# Designing a minibinder against a terminase

The target is a terminase, or possibly a single domain of one. Terminases are enzymes that package viral DNA into capsids.

Target sequence: MSQPSSPDYTPREYFRSYHARDKRWACIVAHRRAGKTVATVFDLLTCALGTKKANARYAYIAPYYSQAKAVAWDYLKRFSAPVAAKVIESELSVELFNGSRVRLFGADNPDALRGIYLDGVVLDEYGDQRPTVWGEIIRPLLTDRKGWATFIGTP

The site centers on a target strand running from W25 to A30, with a neighboring strand at F151 to G153. Around these lie helices bearing Y14, Y18, Y126, P131, W134 and R139, and loops bearing K23, H31 and P155.

The binder is an 88-residue minibinder with this starting sequence: QEEEAEFIFPGADDPDDVDNDFVIIVELDDDDDDDPDPDPDASSVLIEYTDPNGNEKTVEVQLTGGAATAEINDPVYSLRVRLRFRKR

In silico complex, binder last:
């Protein structure tokens, strides 16, 4: 699949195996300087473009909404620009031409997650998120779609 | 010193999720410009988990270029993933 080019994104060798994974669950433990946010945002888009599921839904969830916006929103917009059908700034959401959506959330506002379903999710700085947000709110959103998850931690 | 990160899943109680395919990716490359005196790269990572019977298991993975990838394919009922980093 053709990917949009972006300035200076070249996956480090270990992230190439992440992007090629066939596992439902992934844990990334990397120092803050390792480019893990860029790699996981790129992966969300790759999955969203490549899926055969209709109306697929993907999320990137940081401990706080403002944190998700600060670290991931510009990357999501830049990487998706050639294939985006809609960009909704107020929701930090991009809909692709195939109907897939990728949206940023903060774990600090769990009501925003109610009533959705997810085909894949990235949980950034998982050690700073309450485990009950995963177990009671996010995990059930993955059930009907057999969605995947990636957890990110900094050592 | 040991570096430690811990990820705790509540486990998979769905039979379709029992084998729980995990990939664990570790990156300790610290040669960027905000750490002028980095420690030597760690040589291995210990990954610990508990199987459905409560047995603790450990996988050791060698770092190559400061990175490692591991897969856990055992049947898992309750999963606690701990990452420990060793230095030579």
């Amino acid at each position: 699949m053709s990917q949009p080019s972006s300035p200076d994104y070249t996956p480090r060798e270990y992230f190439r195996s992440y992007h090629a994974r066939d596992k439902r669950w992934a844990c990334i433990v990397a120092h803050r300087r390792a480019g893990k946010t860029v790699a996981t945002v790129f992966d969300l888009l790759t999955c969203a473009l490549g899926t055969k599921k209709a109306n697929a839904r993907y999320a990137y969830i940081a401990p706080y909404y403002s944190q998700a916006k600060a670290v991931a929103w510009d990357y999501l917009k830049r990487f998706s620009a050639p294939v985006a059908a809609k960009v909704i700034e107020s929701e930090l959401s991009v809909e692709l031409f195939n109907g897939s959506r990728v949206r940023l959330f903060g774990a600090d506002n769990p009501d925003a997650l109610r009533g959705i379903y997810l085909d894949g999710v990235v949980l950034d700085e998982y050690g700073d998120q309450r485990p009950t947000v995963w177990g009671e709110i996010i995990r059930p959103l993955l059930t009907d779609r057999k969605g995947w998850a990636t957890f990110i931690g900094t050592p | 010193q040991e570096e430690e990160a811990e990820f705790i899943f509540p486990g998979a109680d769905d039979p379709d999720d029992v084998d729980n395919d995990f990939v664990i990716i570790v990156e300790l490359d610290d040669d960027d410009d905000d750490d002028p005196d980095p420690d030597p790269d760690a040589s291995s990572v210990l990954i610990e988990y508990t199987d459905p019977n409560g047995n603790e298991k450990t996988v050791e993975v060698q770092l190559t270029g400061g990175a490692a990838t591991a897969e856990i394919n055992d049947p898992v009922y309750s999963l606690r993933v701990r990452l420990r980093f060793r230095k030579r």

Its second strand pairs with the target strand through backbone hydrogen bonds from D21, V23, I25 and E27. From its first strand, F7 reaches a largely hydrophobic patch that includes target V29, Y126 and F151. All structures and binding effects described here are model predictions, and experiments might show something different.

Each design is made from, and compared with, the best one so far, called the working design. Replacements always refer to binder residues.

## N20L

N20L is predicted to boost binding. The loop asparagine forms a hydrogen bond with target W25, whereas leucine has no consistent partner in this model. Nearby, binder I8 gains a backbone hydrogen bond to target Y126, and binder I8 and P10 settle against target P131, with P10 leaving W134. The benefit may therefore be indirect, arising from a better-seated neighboring segment. N20L enters the working design.

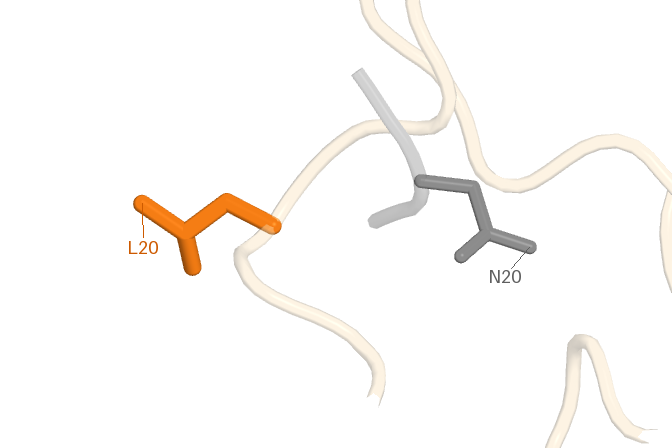
N20L is shown with the old binder overlaid on the new pose, the old side chain gray and the new one orange; target residues, blue in the close-ups, are too distant to appear here. Here and below, any dashes link polar atoms that lie close in one sampled model; the discussion ignores those that don't recur across predictions.

## F9L and V23W

Predicted affinity decreases with F9L and V23W. In the loop after the first strand, F9 lies against target Y126 and F151, but leucine reaches only F151. On the second strand, tryptophan extends the contact of position 23 from target K23 to S17, Y18, R21 and A26, with backbone bonds to W25 and C27. Meanwhile, binder I8 and P10 lose target P131.

More contact at one position does not guarantee a better interface. Either the lost aromatic ring or the bulky tryptophan could be responsible, and neither is kept.

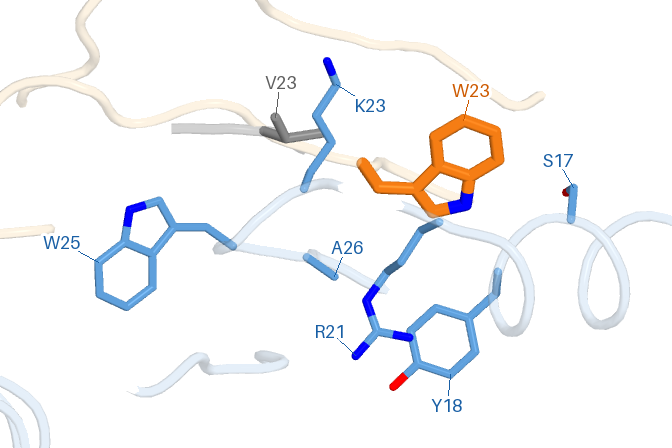
V23W is shown among target S17, Y18, R21, K23, W25 and A26, with the old binder overlaid on the new pose.

## L28F and D33S

The pair L28F and D33S is predicted to be neutral. Both sit in the loop after the second strand, and neither original residue engages the target consistently in this comparison. Phenylalanine only grazes target H31, and serine finds no partner, so the larger ring seems to bury little extra surface. The working design stays as it is.

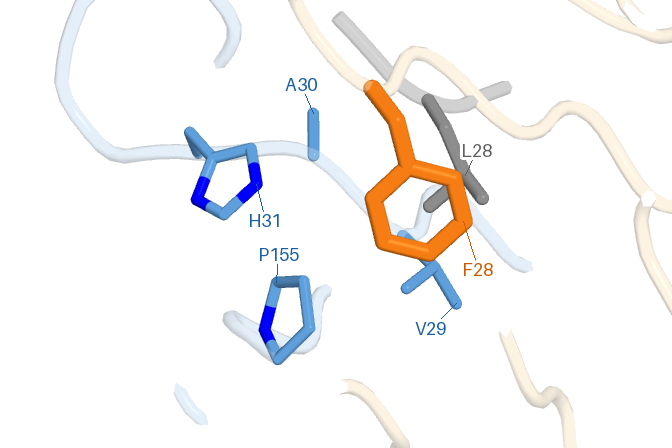
L28F is shown near target V29, A30, H31 and P155.

## N73P

N73P is predicted to diminish binding. The loop asparagine makes a marginal contact with target K23, which proline lacks, and binder I8 loses its contact with target P131. These small differences do not clearly explain the result. Proline restricts the backbone and removes an amide hydrogen, which may disturb the loop. N73 is retained.

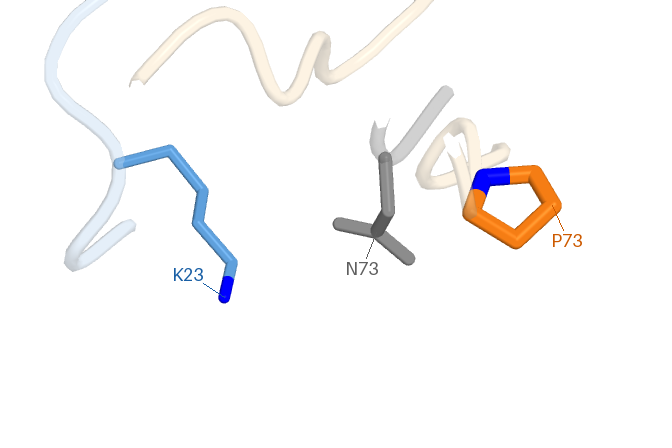
N73P is shown beside target K23.

## A5V and P40I

With A5V and P40I, predicted binding is improved. Alanine on the first strand reaches only target V29, while valine also meets G153, T154 and P155. Its branched side chain suits a strand and appears to fill this shallow surface more completely. Binder E27 also gains a hydrogen bond to target Y14.

Loop position 40 has no lasting contact with the target as either residue. Valine is thus the likelier contributor, although the pair does not separate their effects. Both are carried forward.

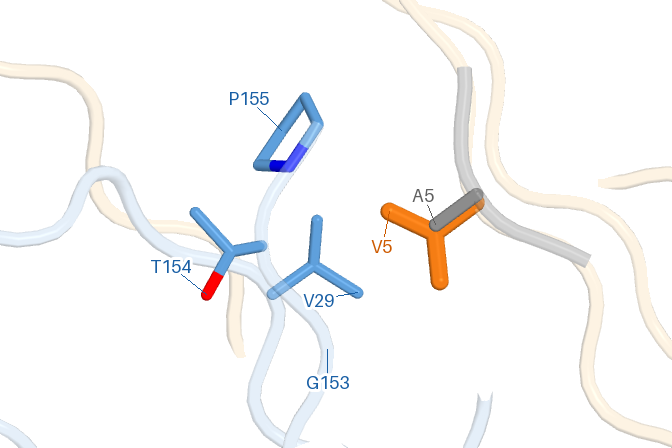
A5V is shown against target V29, G153, T154 and P155.

## D17N and D21E

Predicted binding is unchanged by D17N and D21E. Loop residue D17 forms a salt bridge with target R139, and asparagine stays in contact without the charge. On the second strand, glutamate preserves the salt bridge from position 21 to target K23. Binder D14 gains contact with R139, while backbone bonds to target W25 and V29 drop out.

The bridge to R139 seems dispensable in this setting, perhaps because exposed charges are screened by water. Neither replacement is adopted.

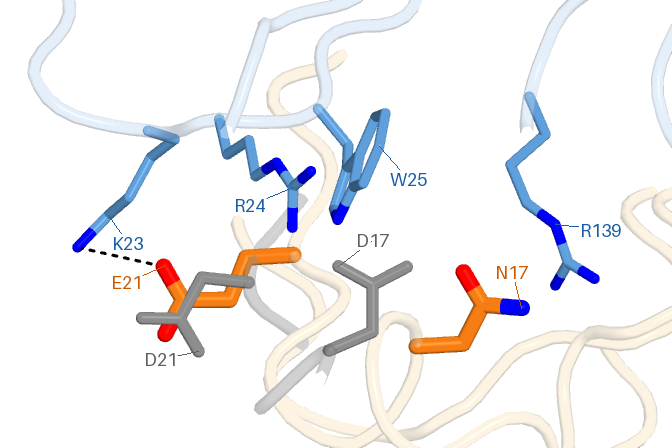
D21E and D17N are shown with target K23, R24, W25 and R139.

## D14E

D14E is predicted to be neutral. The loop aspartate has no regular target partner, and the longer glutamate just brushes target R139 without forming a salt bridge. A hydrogen bond also appears between binder T69 and target S17, with no evident benefit. The working design keeps D14.

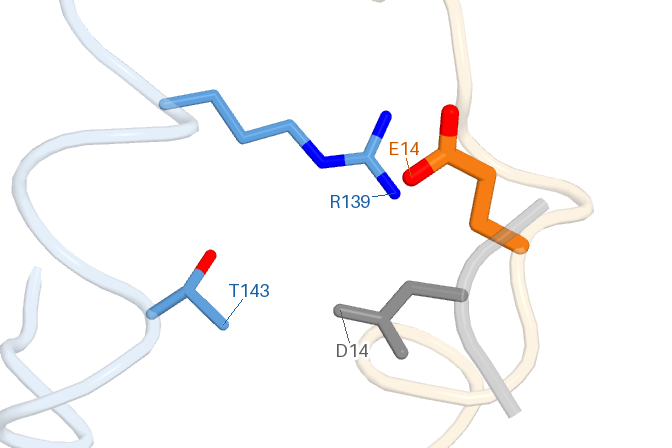
D14E is shown near target R139 and T143.

## F7I and D21N

Together, F7I and D21N are predicted to be deleterious. The F7 ring spans target C27, V29, Y126, F151, I152 and G153. Isoleucine is also hydrophobic, but it reaches only C27, Y126 and F151. The neighboring backbone bond from binder I8 to target Y126 disappears, as does a hydrogen bond from binder E3 to target H31.

At position 21, asparagine still touches target K23 but cannot form the salt bridge. Poorer filling of the patch and loss of charge are both plausible causes, and both replacements are discarded.

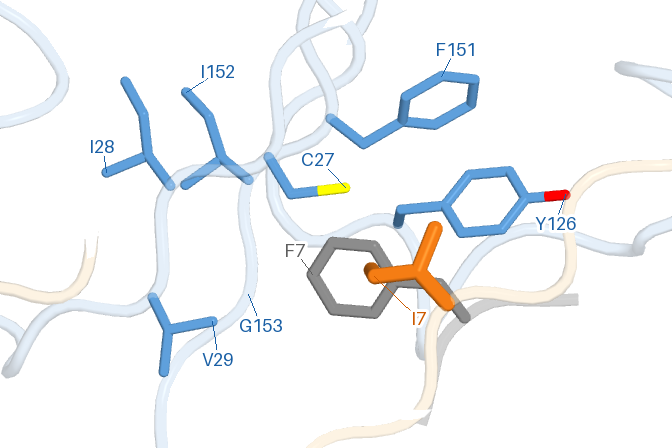
F7I is shown with target C27, I28, V29, Y126, F151, I152 and G153.

## F9V and V81I

Combining F9V with V81I reduces predicted binding. Here F9 contacts the target aromatics Y126, W134 and F151, whereas valine meets only C27 and F151. On the sixth strand, isoleucine keeps the contact that V81 makes with target V29. Binder V5 also loses target G153 and T154.

As with F9L, a smaller residue at position 9 gives up Y126. This suggests that the ring matters, though both designs contain a second replacement. F9 and V81 remain.

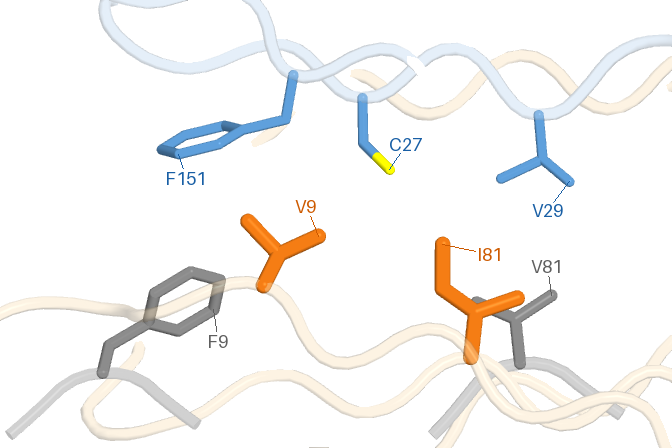
F9V and V81I are shown with target C27, V29 and F151, with the old binder overlaid on the new pose.

## E27R and L79Y

Predicted affinity decreases sharply with E27R and L79Y. On the second strand, arginine keeps the backbone bond to target V29 but loses the hydrogen bond that E27 makes to target Y14. It also brings a positive charge near target R12, where repulsion is likely.

On the sixth strand, L79 rests against target C27, a contact that the larger, more polar tyrosine fails to maintain. Binder V5 again loses target G153 and T154. Charge and fit may both contribute, and the pair is dropped.

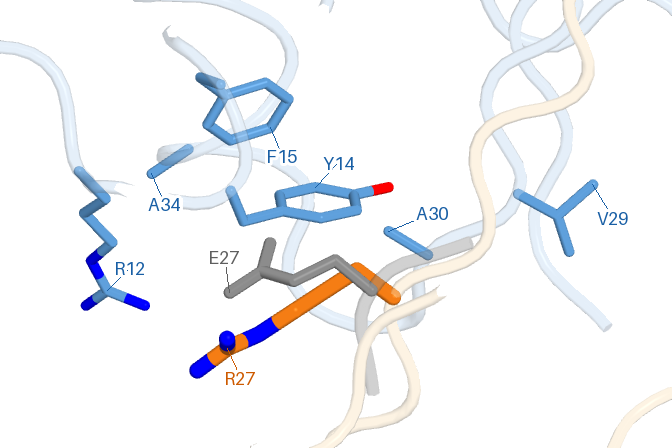
E27R is shown with target R12, Y14, F15, V29, A30 and A34.

## V81G and L83R

V81G and L83R are predicted to diminish binding greatly. These sixth-strand residues cover target V29 and P155, respectively, and both contacts vanish. The binder moves on the target, and its V5 comes away from target V29 and G153.

Glycine removes a side chain and tends to destabilize strands, while arginine puts a charge where a nonpolar contact was. Either could undermine this side of the interface. The working design retains V81 and L83.

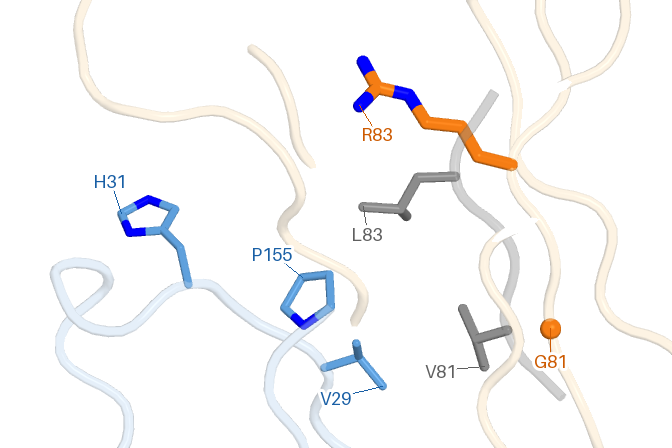
L83R and V81G are shown with target V29, H31 and P155.

## F22H and D29A

F22H with D29A leaves predicted binding essentially unchanged. On the second strand, F22 touches target W25 and C27, and histidine retains W25. In the following loop, alanine gives up the aspartate's contact with target R33 and only skims H31.

The backbone bond from binder V23 to target W25 and the hydrogen bond from binder E27 to target Y14 also disappear. The contacts do not explain why these losses cost so little. Neither replacement is kept.

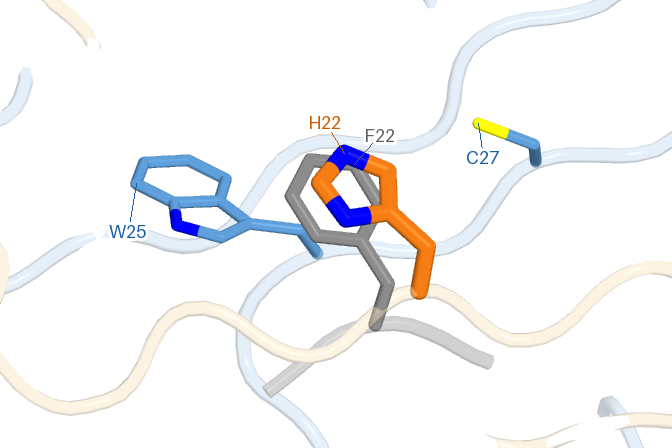
F22H is shown beside target W25 and C27.

## E4V and P10Q

The replacements E4V and P10Q are predicted to be deleterious. On the first strand, E4 has only a glancing contact with target P155, and valine has none that persists. Loop residue P10 sits against target P131, whereas glutamine makes only faint contact with W134.

Binder V5 also loses target T154, and binder F7 loses target F151. Proline's rigidity may help position the whole strand, although E4V could share responsibility. Both original residues stay.

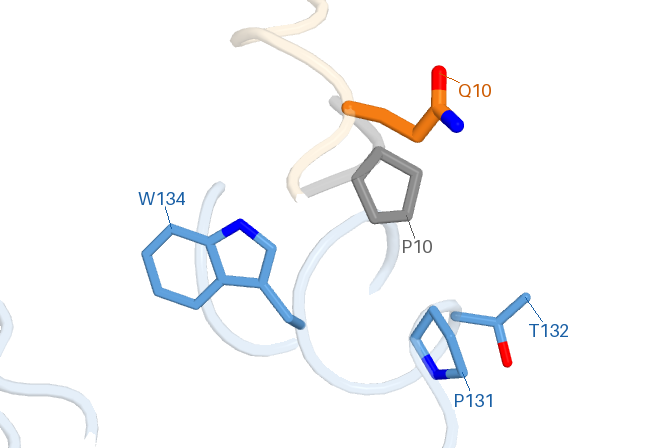
P10Q is shown near target P131, T132 and W134.

## V5A and E27V

Predicted binding is reduced by V5A and E27V. Returning position 5 to alanine removes its contacts with target V29, G153, T154 and P155, and binder F9 loses target Y126. Valine at position 27 keeps the backbone bond to target V29 and still touches Y14, but cannot hydrogen bond through its side chain.

The result fits the earlier predicted gain with A5V, without isolating it. The working design keeps V5 and E27.

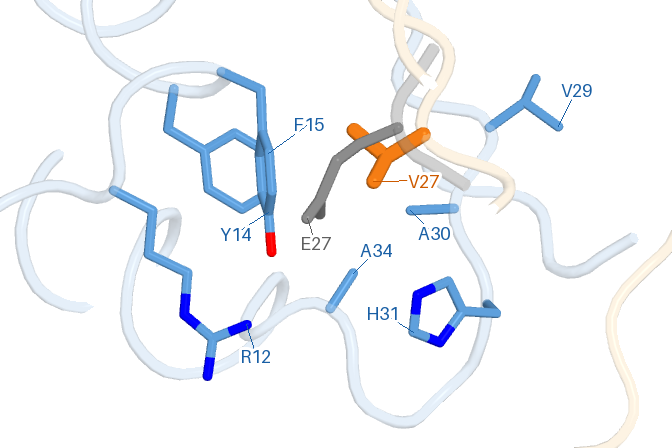
E27V is shown with target R12, Y14, F15, V29, A30, H31 and A34.

## L28I and D30E

Predicted affinity increases with L28I and D30E. In this comparison, both leucine and isoleucine at loop position 28 lie against target H31, and neither acidic residue at position 30 engages the target. The contacts offer no explanation, though isoleucine's branching might steady the backbone as it leaves the second strand. Both replacements join the working design.

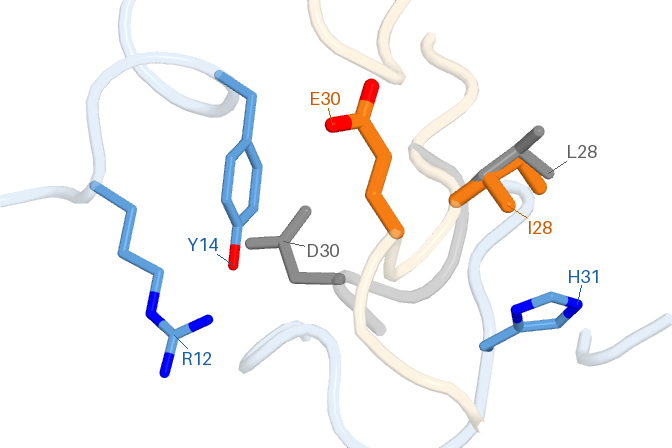
L28I and D30E are shown with target R12, Y14 and H31.

## The resulting design

The best design overall carries A5V, N20L, L28I, D30E and P40I. Its predicted binding is far better than that of the starting design, and its interface is modelled with confidence. In this model, binder L20 does contact the target, at W25, W134 and R139.

Final sequence: QEEEVEFIFPGADDPDDVDLDFVIIVEIDEDDDDDPDPDIDASSVLIEYTDPNGNEKTVEVQLTGGAATAEINDPVYSLRVRLRFRKR

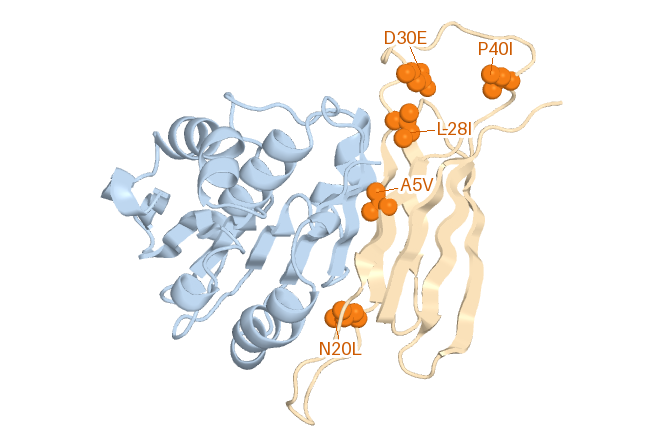
The final complex is shown with the target pale blue, the binder pale orange and the side chains that differ from the start as orange spheres.

## What this target wants from a binder

The predictions favor a binder strand that pairs with target W25, C27, V29 and H31, using the backbone of binder V23, I25 and E27. Beside this pairing, they favor close-fitting nonpolar side chains. Binder V5 covers target V29 and G153 to P155, F7 and F9 supply rings against target Y126 and F151, and P10 meets target P131. Binder L79, V81 and L83 complete the cover over target C27, V29 and P155.

At the edges, the predictions favor leucine at binder position 20 and asparagine at 73, with I28 and E30 supported as a pair. An acidic residue at 21 complements target K23, and glutamate at 27 suits the surroundings of target Y14 and R12. Binder positions 14, 17, 22, 29 and 33 appear to tolerate the replacements tried.

The predictions argue against proline at 73 and, from paired replacements only, against smaller side chains at 5, 7 and 9, glutamine at 10 or tryptophan at 23. The largest predicted losses accompany a positive charge near target R12 and disruption of the nonpolar row at binder positions 79, 81 and 83.